Engineer: The surface our nanobody covers is a mostly helical patch of an antitoxin VbhA domain-containing protein from Corynebacterium auriscanis, where hydrophobic side chains lie among charged ones.

The target sequence is: MLTDREVYRWLDGRIPASVDRTSALNDLDADEDEEAVMSLVAEAFEEGELSLEIVETLKREYPESGYPLESIEWYERQIIENSFEK

The starting binder is: EVQLVESGGGLVQPGGSLRLSCAASGRTSGIIIMGWYRQAPGKGRELVAGIVVIFDSAGYADSVKGRFTISRDNAKNTLYLQMNSLRPEDTAVYYCAFAQGEDPKDTRDSEVYWGQGTLVTVSS

Predicted structure:
Amino acid sequence: MLTDREVYRWLDGRIPASVDRTSALNDLDADEDEEAVMSLVAEAFEEGELSLEIVETLKREYPESGYPLESIEWYERQIIENSFEK
Amino acid sequence: EVQLVESGGGLVQPGGSLRLSCAASGRTSGIIIMGWYRQAPGKGRELVAGIVVIFDSAGYADSVKGRFTISRDNAKNTLYLQMNSLRPEDTAVYYCAFAQGEDPKDTRDSEVYWGQGTLVTVSS
Repeated sequence: MLTDREVYRWLDGRIPASVDRTSALNDLDADEDEEAVMSLVAEAFEEGELSLEIVETLKREYPESGYPLESIEWYERQIIENSFEK
Repeated sequence: EVQLVESGGGLVQPGGSLRLSCAASGRTSGIIIMGWYRQAPGKGRELVAGIVVIFDSAGYADSVKGRFTISRDNAKNTLYLQMNSLRPEDTAVYYCAFAQGEDPKDTRDSEVYWGQGTLVTVSS
């Protein structure tokens, strides 16, 4: 299990530099590392850069019921739904 | 081309169970996501459950979580939806859908195939 900061670093390496990191960096500056991960997830999703591989990794790192897993599962459902609505 | 045929719908009492099947035929390699949708009278079509094939990972709509289970037969191209504790609100035409493509982790260039639907009625 990675720490939240380690998850952020991993995610940052998988998301194009063009994705807006403003909210995530503000969260890191506040030592709110879990929120930084979820802020970057939200921005990546909005820009079409959140892949199923990233979602699967996040579910393994955040396996406990409740937040953030429920949000990650919501993003998974959106990706699934978007794949069928082309 | 993939052809999808749903079966298993019918009339059932509240609290009952049904199992839907979706048989796939034709060129069935490269399936990335399998899913069940439903459409109630006068409403839009909504995702009920989906499986991401490479990860064997299932997702569910909140309204069915804990009551419905999506699964597939590894030896066959058949998708299932086990529906337990059925309620009148579950009444709908149920459709299966498959997304097919060359990249098992990326649906952006995939093609989507739909079945014709099977009616589920939950009523006293």

How do they meet?

Analyst: Every structure and outcome here is predicted, with no binding measurements involved. Numbering runs sequentially along each chain, not by an antibody scheme. The binder's I33, Y37, A97, V112 and W114 surround target F84, while its I33, L47 and V52 rest against target I80. Binder F55 and K105 reach the helix around target E53, and framework residues D62 and K65 form salt bridges with target R77 and E73, respectively. Each step is compared with the baseline, the best design so far.

Engineer: With F55→V, S57→K and A97→M, does the binder still hold the target as well?

Analyst: No, its predicted hold is far weaker. In the baseline, CDR2's F55 lies against target L52, E53 and E56, S57 hydrogen-bonds to target K59 and E76, and CDR3's A97 meets target F84. The variant has no reliable placement, so its contacts are unknown, and no single substitution can be blamed.

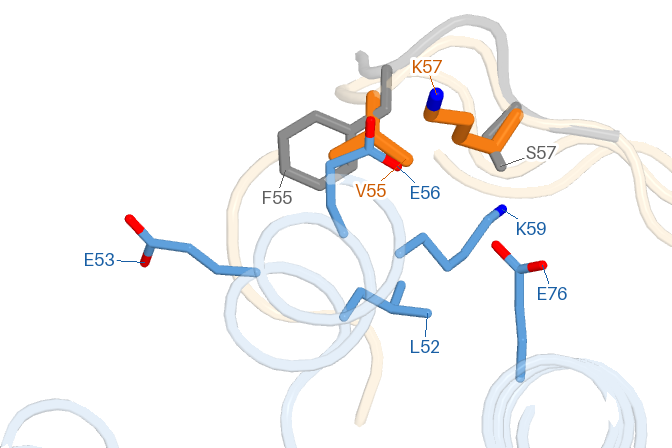
S57→K and F55→V overlaid on the baseline pose, with old side chains gray, new ones orange, and target L52, E53, E56, K59 and E76 blue. Dashes in these pictures mark polar contacts in a single prediction; some don't hold up in repeat predictions, and the text doesn't count them.

Engineer: Do V52→L, S57→V and G59→D, all in CDR2, reduce the hold?

Analyst: Yes, the computed hold is reduced. Binder V52 normally touches target L52 and I80, and G59 grazes target E76. The new pose is uncertain, but valine cannot make serine's side-chain hydrogen bonds, and aspartate may repel E76.

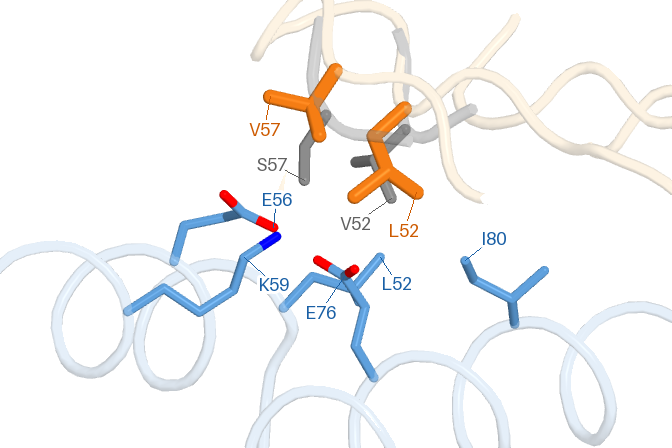
Binder V52→L and S57→V with target L52, E56, K59, E76 and I80.

Engineer: Would S57→L, F98→W and D109→G help or hurt?

Analyst: Hurt, badly, in the prediction, and no dependable pose emerges. In CDR3, F98 and D109 only brush target F84 and K86, respectively. Losing the S57 hydroxyl is one plausible cost, though it isn't isolated.

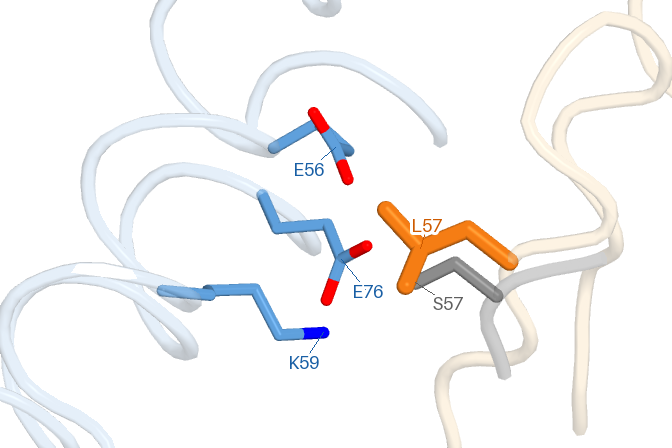
S57→L with target E56, K59 and E76.

Engineer: Choose a label for M34→I, F55→Q and S57→R: beneficial, detrimental or neutral.

Analyst: Strongly detrimental, as modelled. M34 in CDR1 has only marginal contact with target F84. The other substitutions replace an aromatic ring and a small hydrogen-bonding group with flexible polar chains. Either could matter, but the binder's position is too uncertain to say.

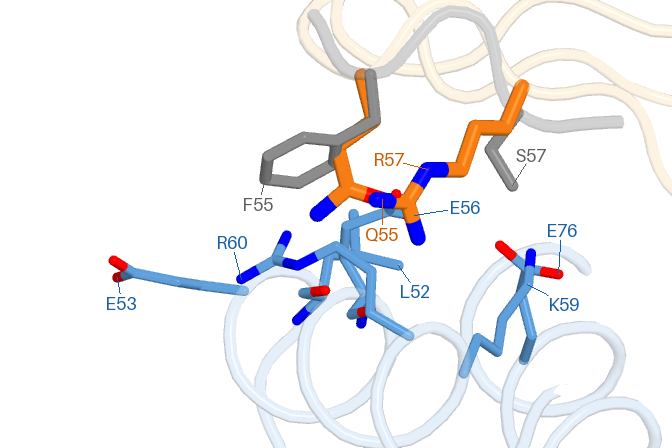
S57→R and F55→Q on the baseline pose, with target L52, E53, E56, K59, R60 and E76.

Engineer: Does a variant with F55→Y, S57→K and K105→S hold on as well as before?

Analyst: No, it is expected to hold far less well, and it finds no convincing pose. Tyrosine keeps a ring, but serine cannot reproduce the salt bridge from CDR3's K105 to target E53, and lysine at 57 might clash with target K59.

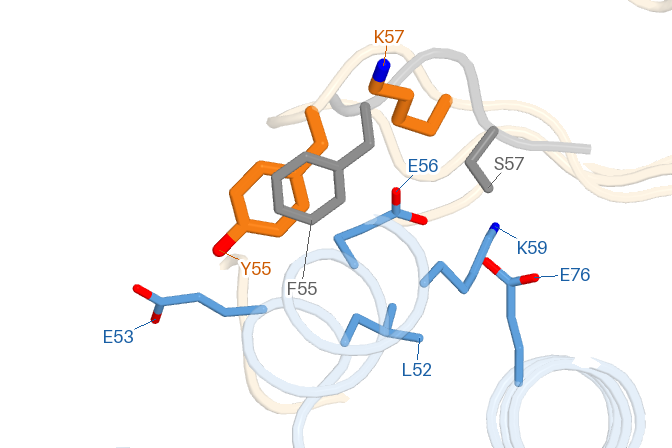
F55→Y and S57→K with target L52, E53, E56, K59 and E76.

Engineer: Does F55→D alone weaken the hold?

Analyst: Yes, the predicted loss is large. There is no trustworthy new pose, but the ring covering target L52, E53 and E56 gives way to a negative charge near two glutamates. Lost packing and repulsion probably both contribute.

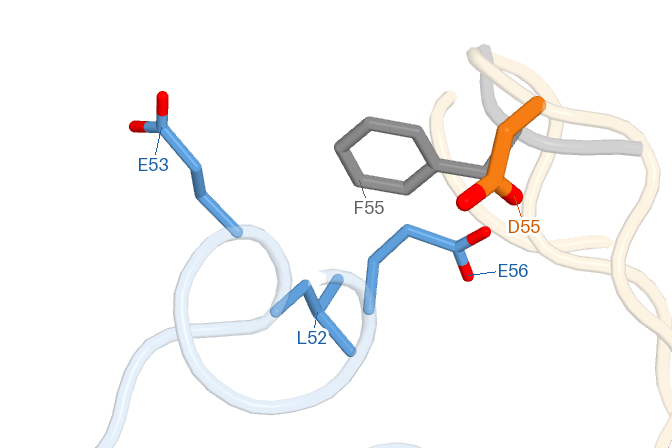
F55→D on the baseline pose, with target L52, E53 and E56.

Engineer: Would K105→Y help or hurt?

Analyst: Neither, really: predicted binding is about the same, so the baseline stays. Lysine lies along target E53 and pairs with its charge, whereas tyrosine only skims target L52 and E53. That salt bridge appears dispensable.

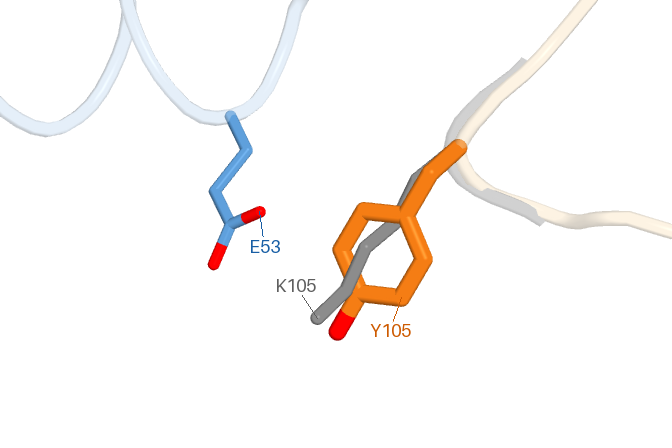
K105→Y with target E53.

Engineer: Is S110→W beneficial, detrimental or neutral?

Analyst: Detrimental, by a wide computed margin. This CDR3 serine lightly touches target S83 and K86, and with tryptophan the binder cannot be placed confidently. A light contact doesn't necessarily mean there is room for a bulky ring.

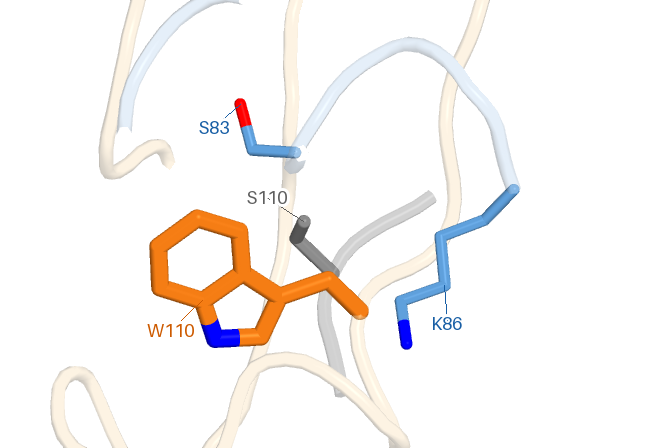
S110→W with target S83 and K86.

Engineer: Does the A97→F variant keep its grip?

Analyst: No, the modelled grip is far poorer, with no settled pose. Alanine's methyl group sits against target F84, among other binder side chains. A phenyl ring probably takes up the space that F84 needs.

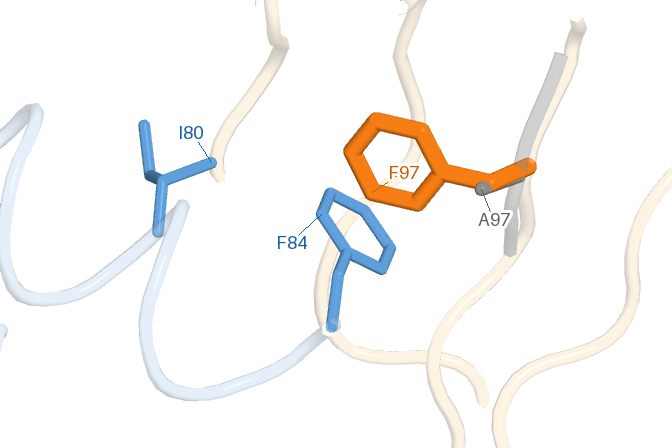
A97→F on the baseline pose, with target I80 and F84.

Engineer: Does G50→S reduce the hold?

Analyst: No, the predicted hold becomes firmer, and this is the new baseline. The CDR2 glycine hardly reaches target I80, while serine rests against it. Elsewhere, the hydrogen bonds from S57 to target E76 and from the Y60 backbone to target R77 disappear, as does D62's salt bridge to R77. A closer fit around I80 seems to outweigh those losses.

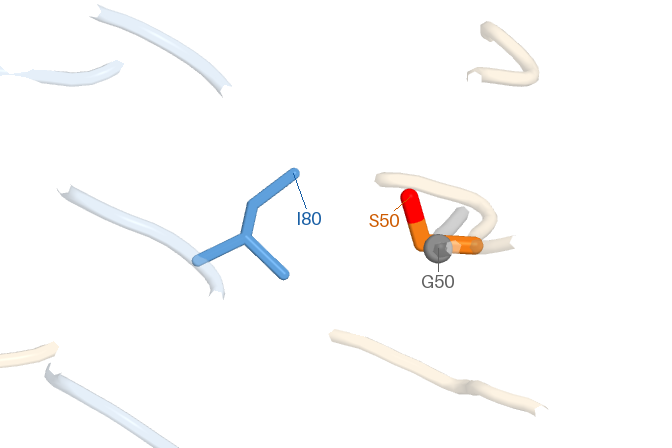
G50→S with target I80.

Engineer: On that baseline, would S57→R help or hurt?

Analyst: Hurt, severely, according to the prediction. S57 now only grazes target E56, K59 and E76, yet arginine leaves no credible pose. Despite the nearby glutamates, it may be too long for this spot, or be repelled by K59.

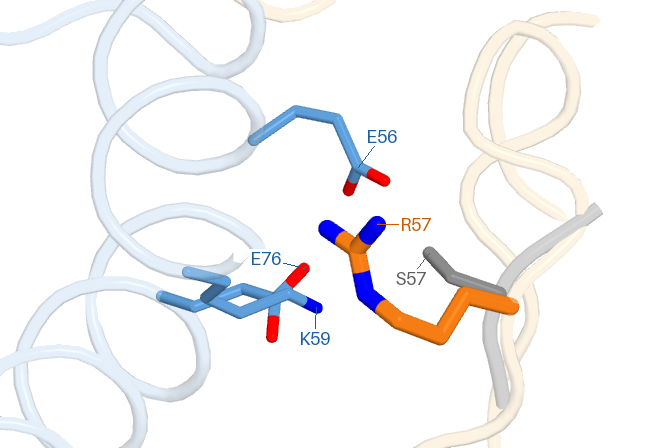
S57→R on the baseline pose, with target E56, K59 and E76.

Engineer: Which label fits V112→Y: beneficial, detrimental or neutral?

Analyst: Detrimental, with a large predicted loss. The CDR3 valine touches target F84. Tyrosine keeps that contact, leans on target S83 and hydrogen-bonds to its backbone. Binder Y60 regains its backbone bond to target R77, while T107 loses its own to target K86. That loss may matter, but the contacts don't readily explain so large a drop.

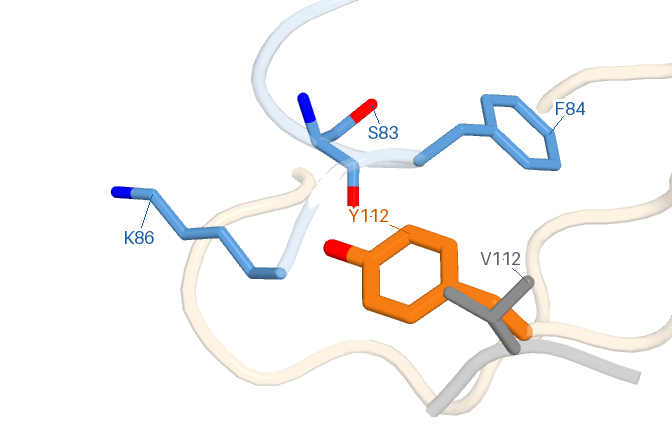
V112→Y with target S83, F84 and K86.

Engineer: With K105→Y, R108→K and D109→G in CDR3, does the binder hold as well?

Analyst: Yes, about as well, as computed, so none is carried forward. Y105 touches target E53 without the salt bridge. K108 retains arginine's backbone hydrogen bond to target K86 and adds a bond to the backbone of target G48. Position 109 still just brushes K86. The changes may offset each other or simply matter little.

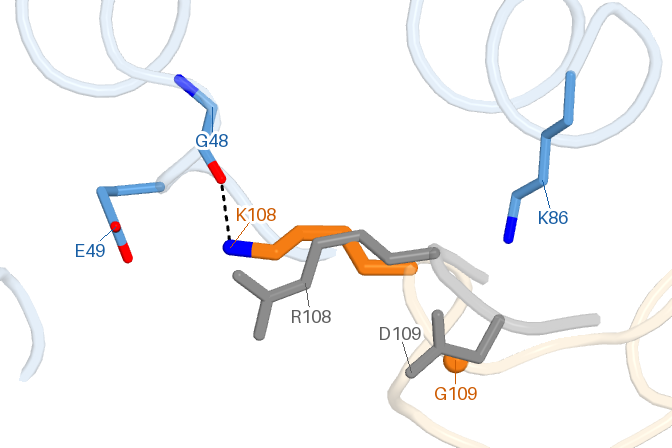
R108→K and D109→G with target G48, E49 and K86.

Engineer: Does G35→K loosen the hold?

Analyst: Yes, the expected hold is much weaker, and the pose is unresolved. This CDR1 glycine sits at the edge of contact with target F84. Lysine would plausibly push both bulk and charge into the ring's hydrophobic surroundings.

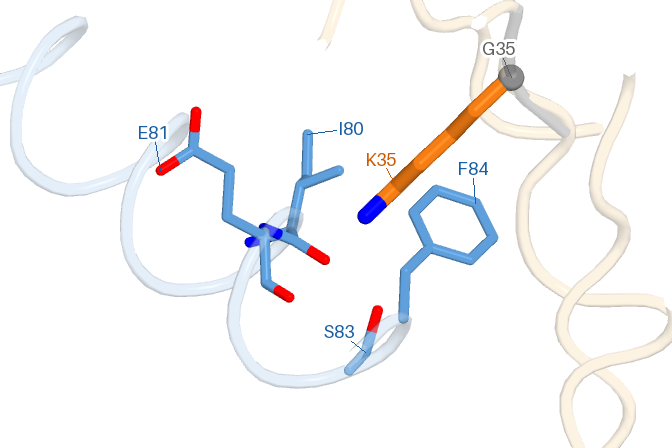
G35→K on the baseline pose, with target I80, E81, S83 and F84.

Engineer: Would G30→N, I54→V and K105→Y help or hurt?

Analyst: Help, the prediction says, and all three enter the baseline. Positions 30 in CDR1 and 54 in CDR2 have no consistent target contact before or after. Y105 stays against target E53, giving up the salt bridge, and framework Y37 gains contact with target E85. K105→Y alone is neutral on the starting design, so the benefit may involve the other two or the combination. The contacts don't settle it.

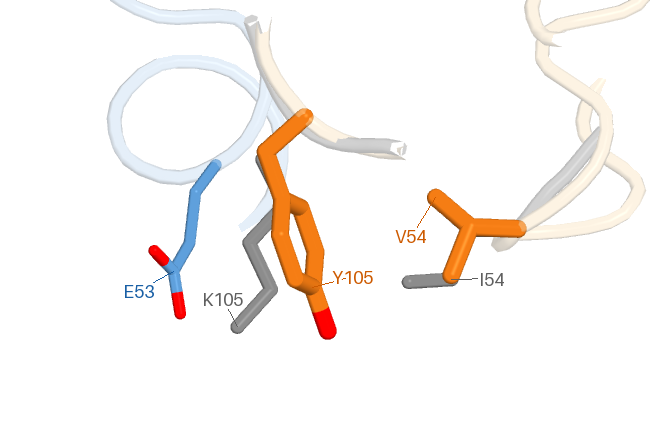
K105→Y and I54→V with target E53.

Engineer: Choose a label for F55→M: beneficial, detrimental or neutral.

Analyst: Beneficial, as modelled, so M55 joins the baseline. Phenylalanine spans target L52, E53 and E56, whereas methionine rests only on E56, and binder V52 also loses its packing against target L52. However, Y105 now reaches target L52 and hydrogen-bonds to target E56, and S57 recovers its bond to target E76. A flexible, nonpolar chain may let these neighbours settle without the repulsion aspartate would bring.

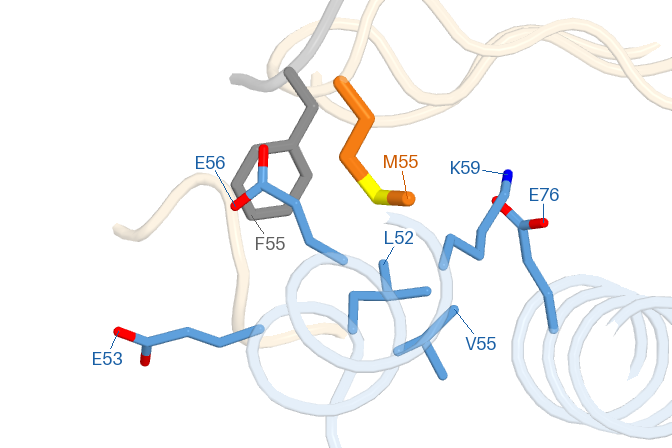
F55→M with target L52, E53, V55, E56, K59 and E76.

Engineer: Does the A97→D variant hold on as well as that baseline?

Analyst: No, predicted binding falls sharply, and no clear pose remains. Replacing alanine's contact with target F84 probably means burying a charge beside a hydrophobic ring. Together with A97→F, this suggests the position needs to be both small and nonpolar.

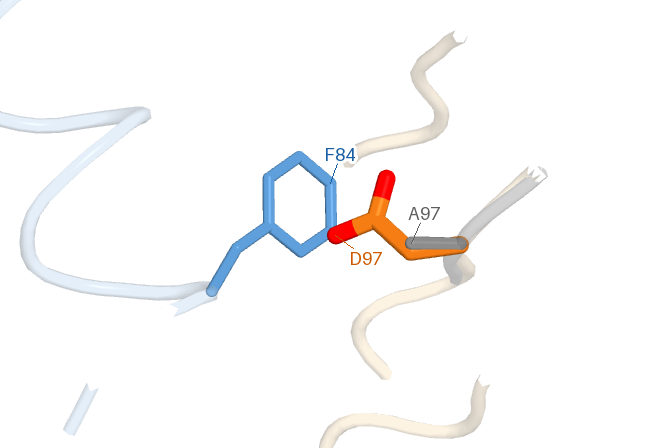
A97→D on the baseline pose, with target F84.

Engineer: Does V54→H reduce the hold?

Analyst: Yes, the computed hold is reduced. Valine in the current baseline only skims target E56, and so does histidine. Yet S57 loses its hydrogen bond to target E76, and T107 its packing against target L52, suggesting an indirect effect on how the loops sit.

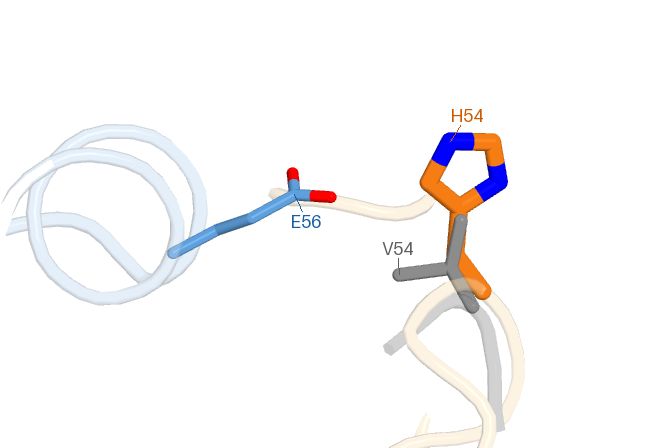
V54→H with target E56.

Engineer: Would D109→V help or hurt?

Analyst: Hurt, and the predicted cost is large. Aspartate merely grazes target K86, while valine presses against target S83. Meanwhile Y37 loses both its packing and its hydrogen bond with target E85, and S57 its bond to target E76. The new contact may come at the price of shifting the wider interface.

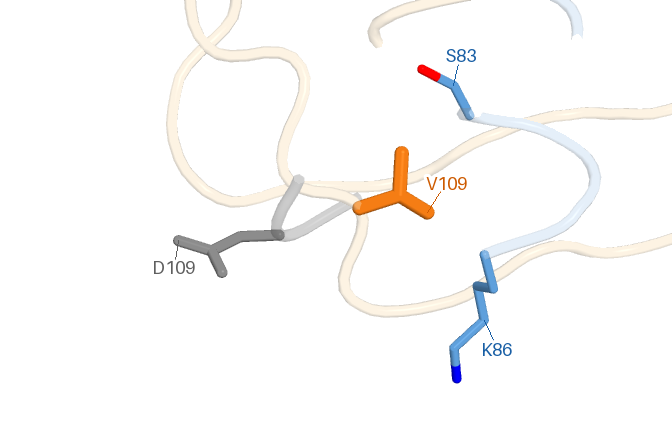
D109→V with target S83 and K86.

Engineer: Which design is best overall?

Analyst: The one carrying G30→N, G50→S, I54→V, F55→M and K105→Y. It is predicted to bind far better than the start, with a confidently modelled interface.

Its sequence is: EVQLVESGGGLVQPGGSLRLSCAASGRTSNIIIMGWYRQAPGKGRELVASIVVVMDSAGYADSVKGRFTISRDNAKNTLYLQMNSLRPEDTAVYYCAFAQGEDPYDTRDSEVYWGQGTLVTVSS

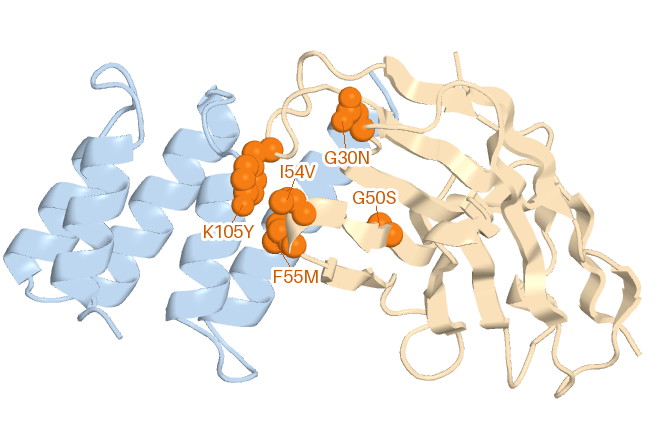
The whole final complex, with the target pale blue, the binder pale orange, and side chains that differ from the start as orange spheres.

Engineer: What does this target want from a binder?

Analyst: The predictions favor a hydrophobic cradle for target F84, formed by binder I33, Y37, A97, V112 and W114, with Y37 also hydrogen-bonding to target E85. They prefer alanine at 97, glycine at 35 and valine at 112 to the larger replacements tried. Target I80 is covered by binder I33, L47, V52 and S50, where a small side chain does better than none.

Around target L52, E53 and E56, they favor flexible, nonpolar methionine at binder position 55, alongside a tyrosine at 105 that packs and hydrogen-bonds. Small, polar S57 suits target E76: every variant replacing it fares worse, though only arginine is tested alone. At the target's C-terminus, the backbones of binder T107, R108 and S110 bond to K86, and S110 also bonds to target S83.

The predictions argue against added bulk or charge around target F84, and against aspartate at binder position 55, histidine at 54, valine at 109 and tryptophan at 110. They favor modest changes that preserve the overall fit, even at the cost of a salt bridge, over an extra local contact that disturbs the rest.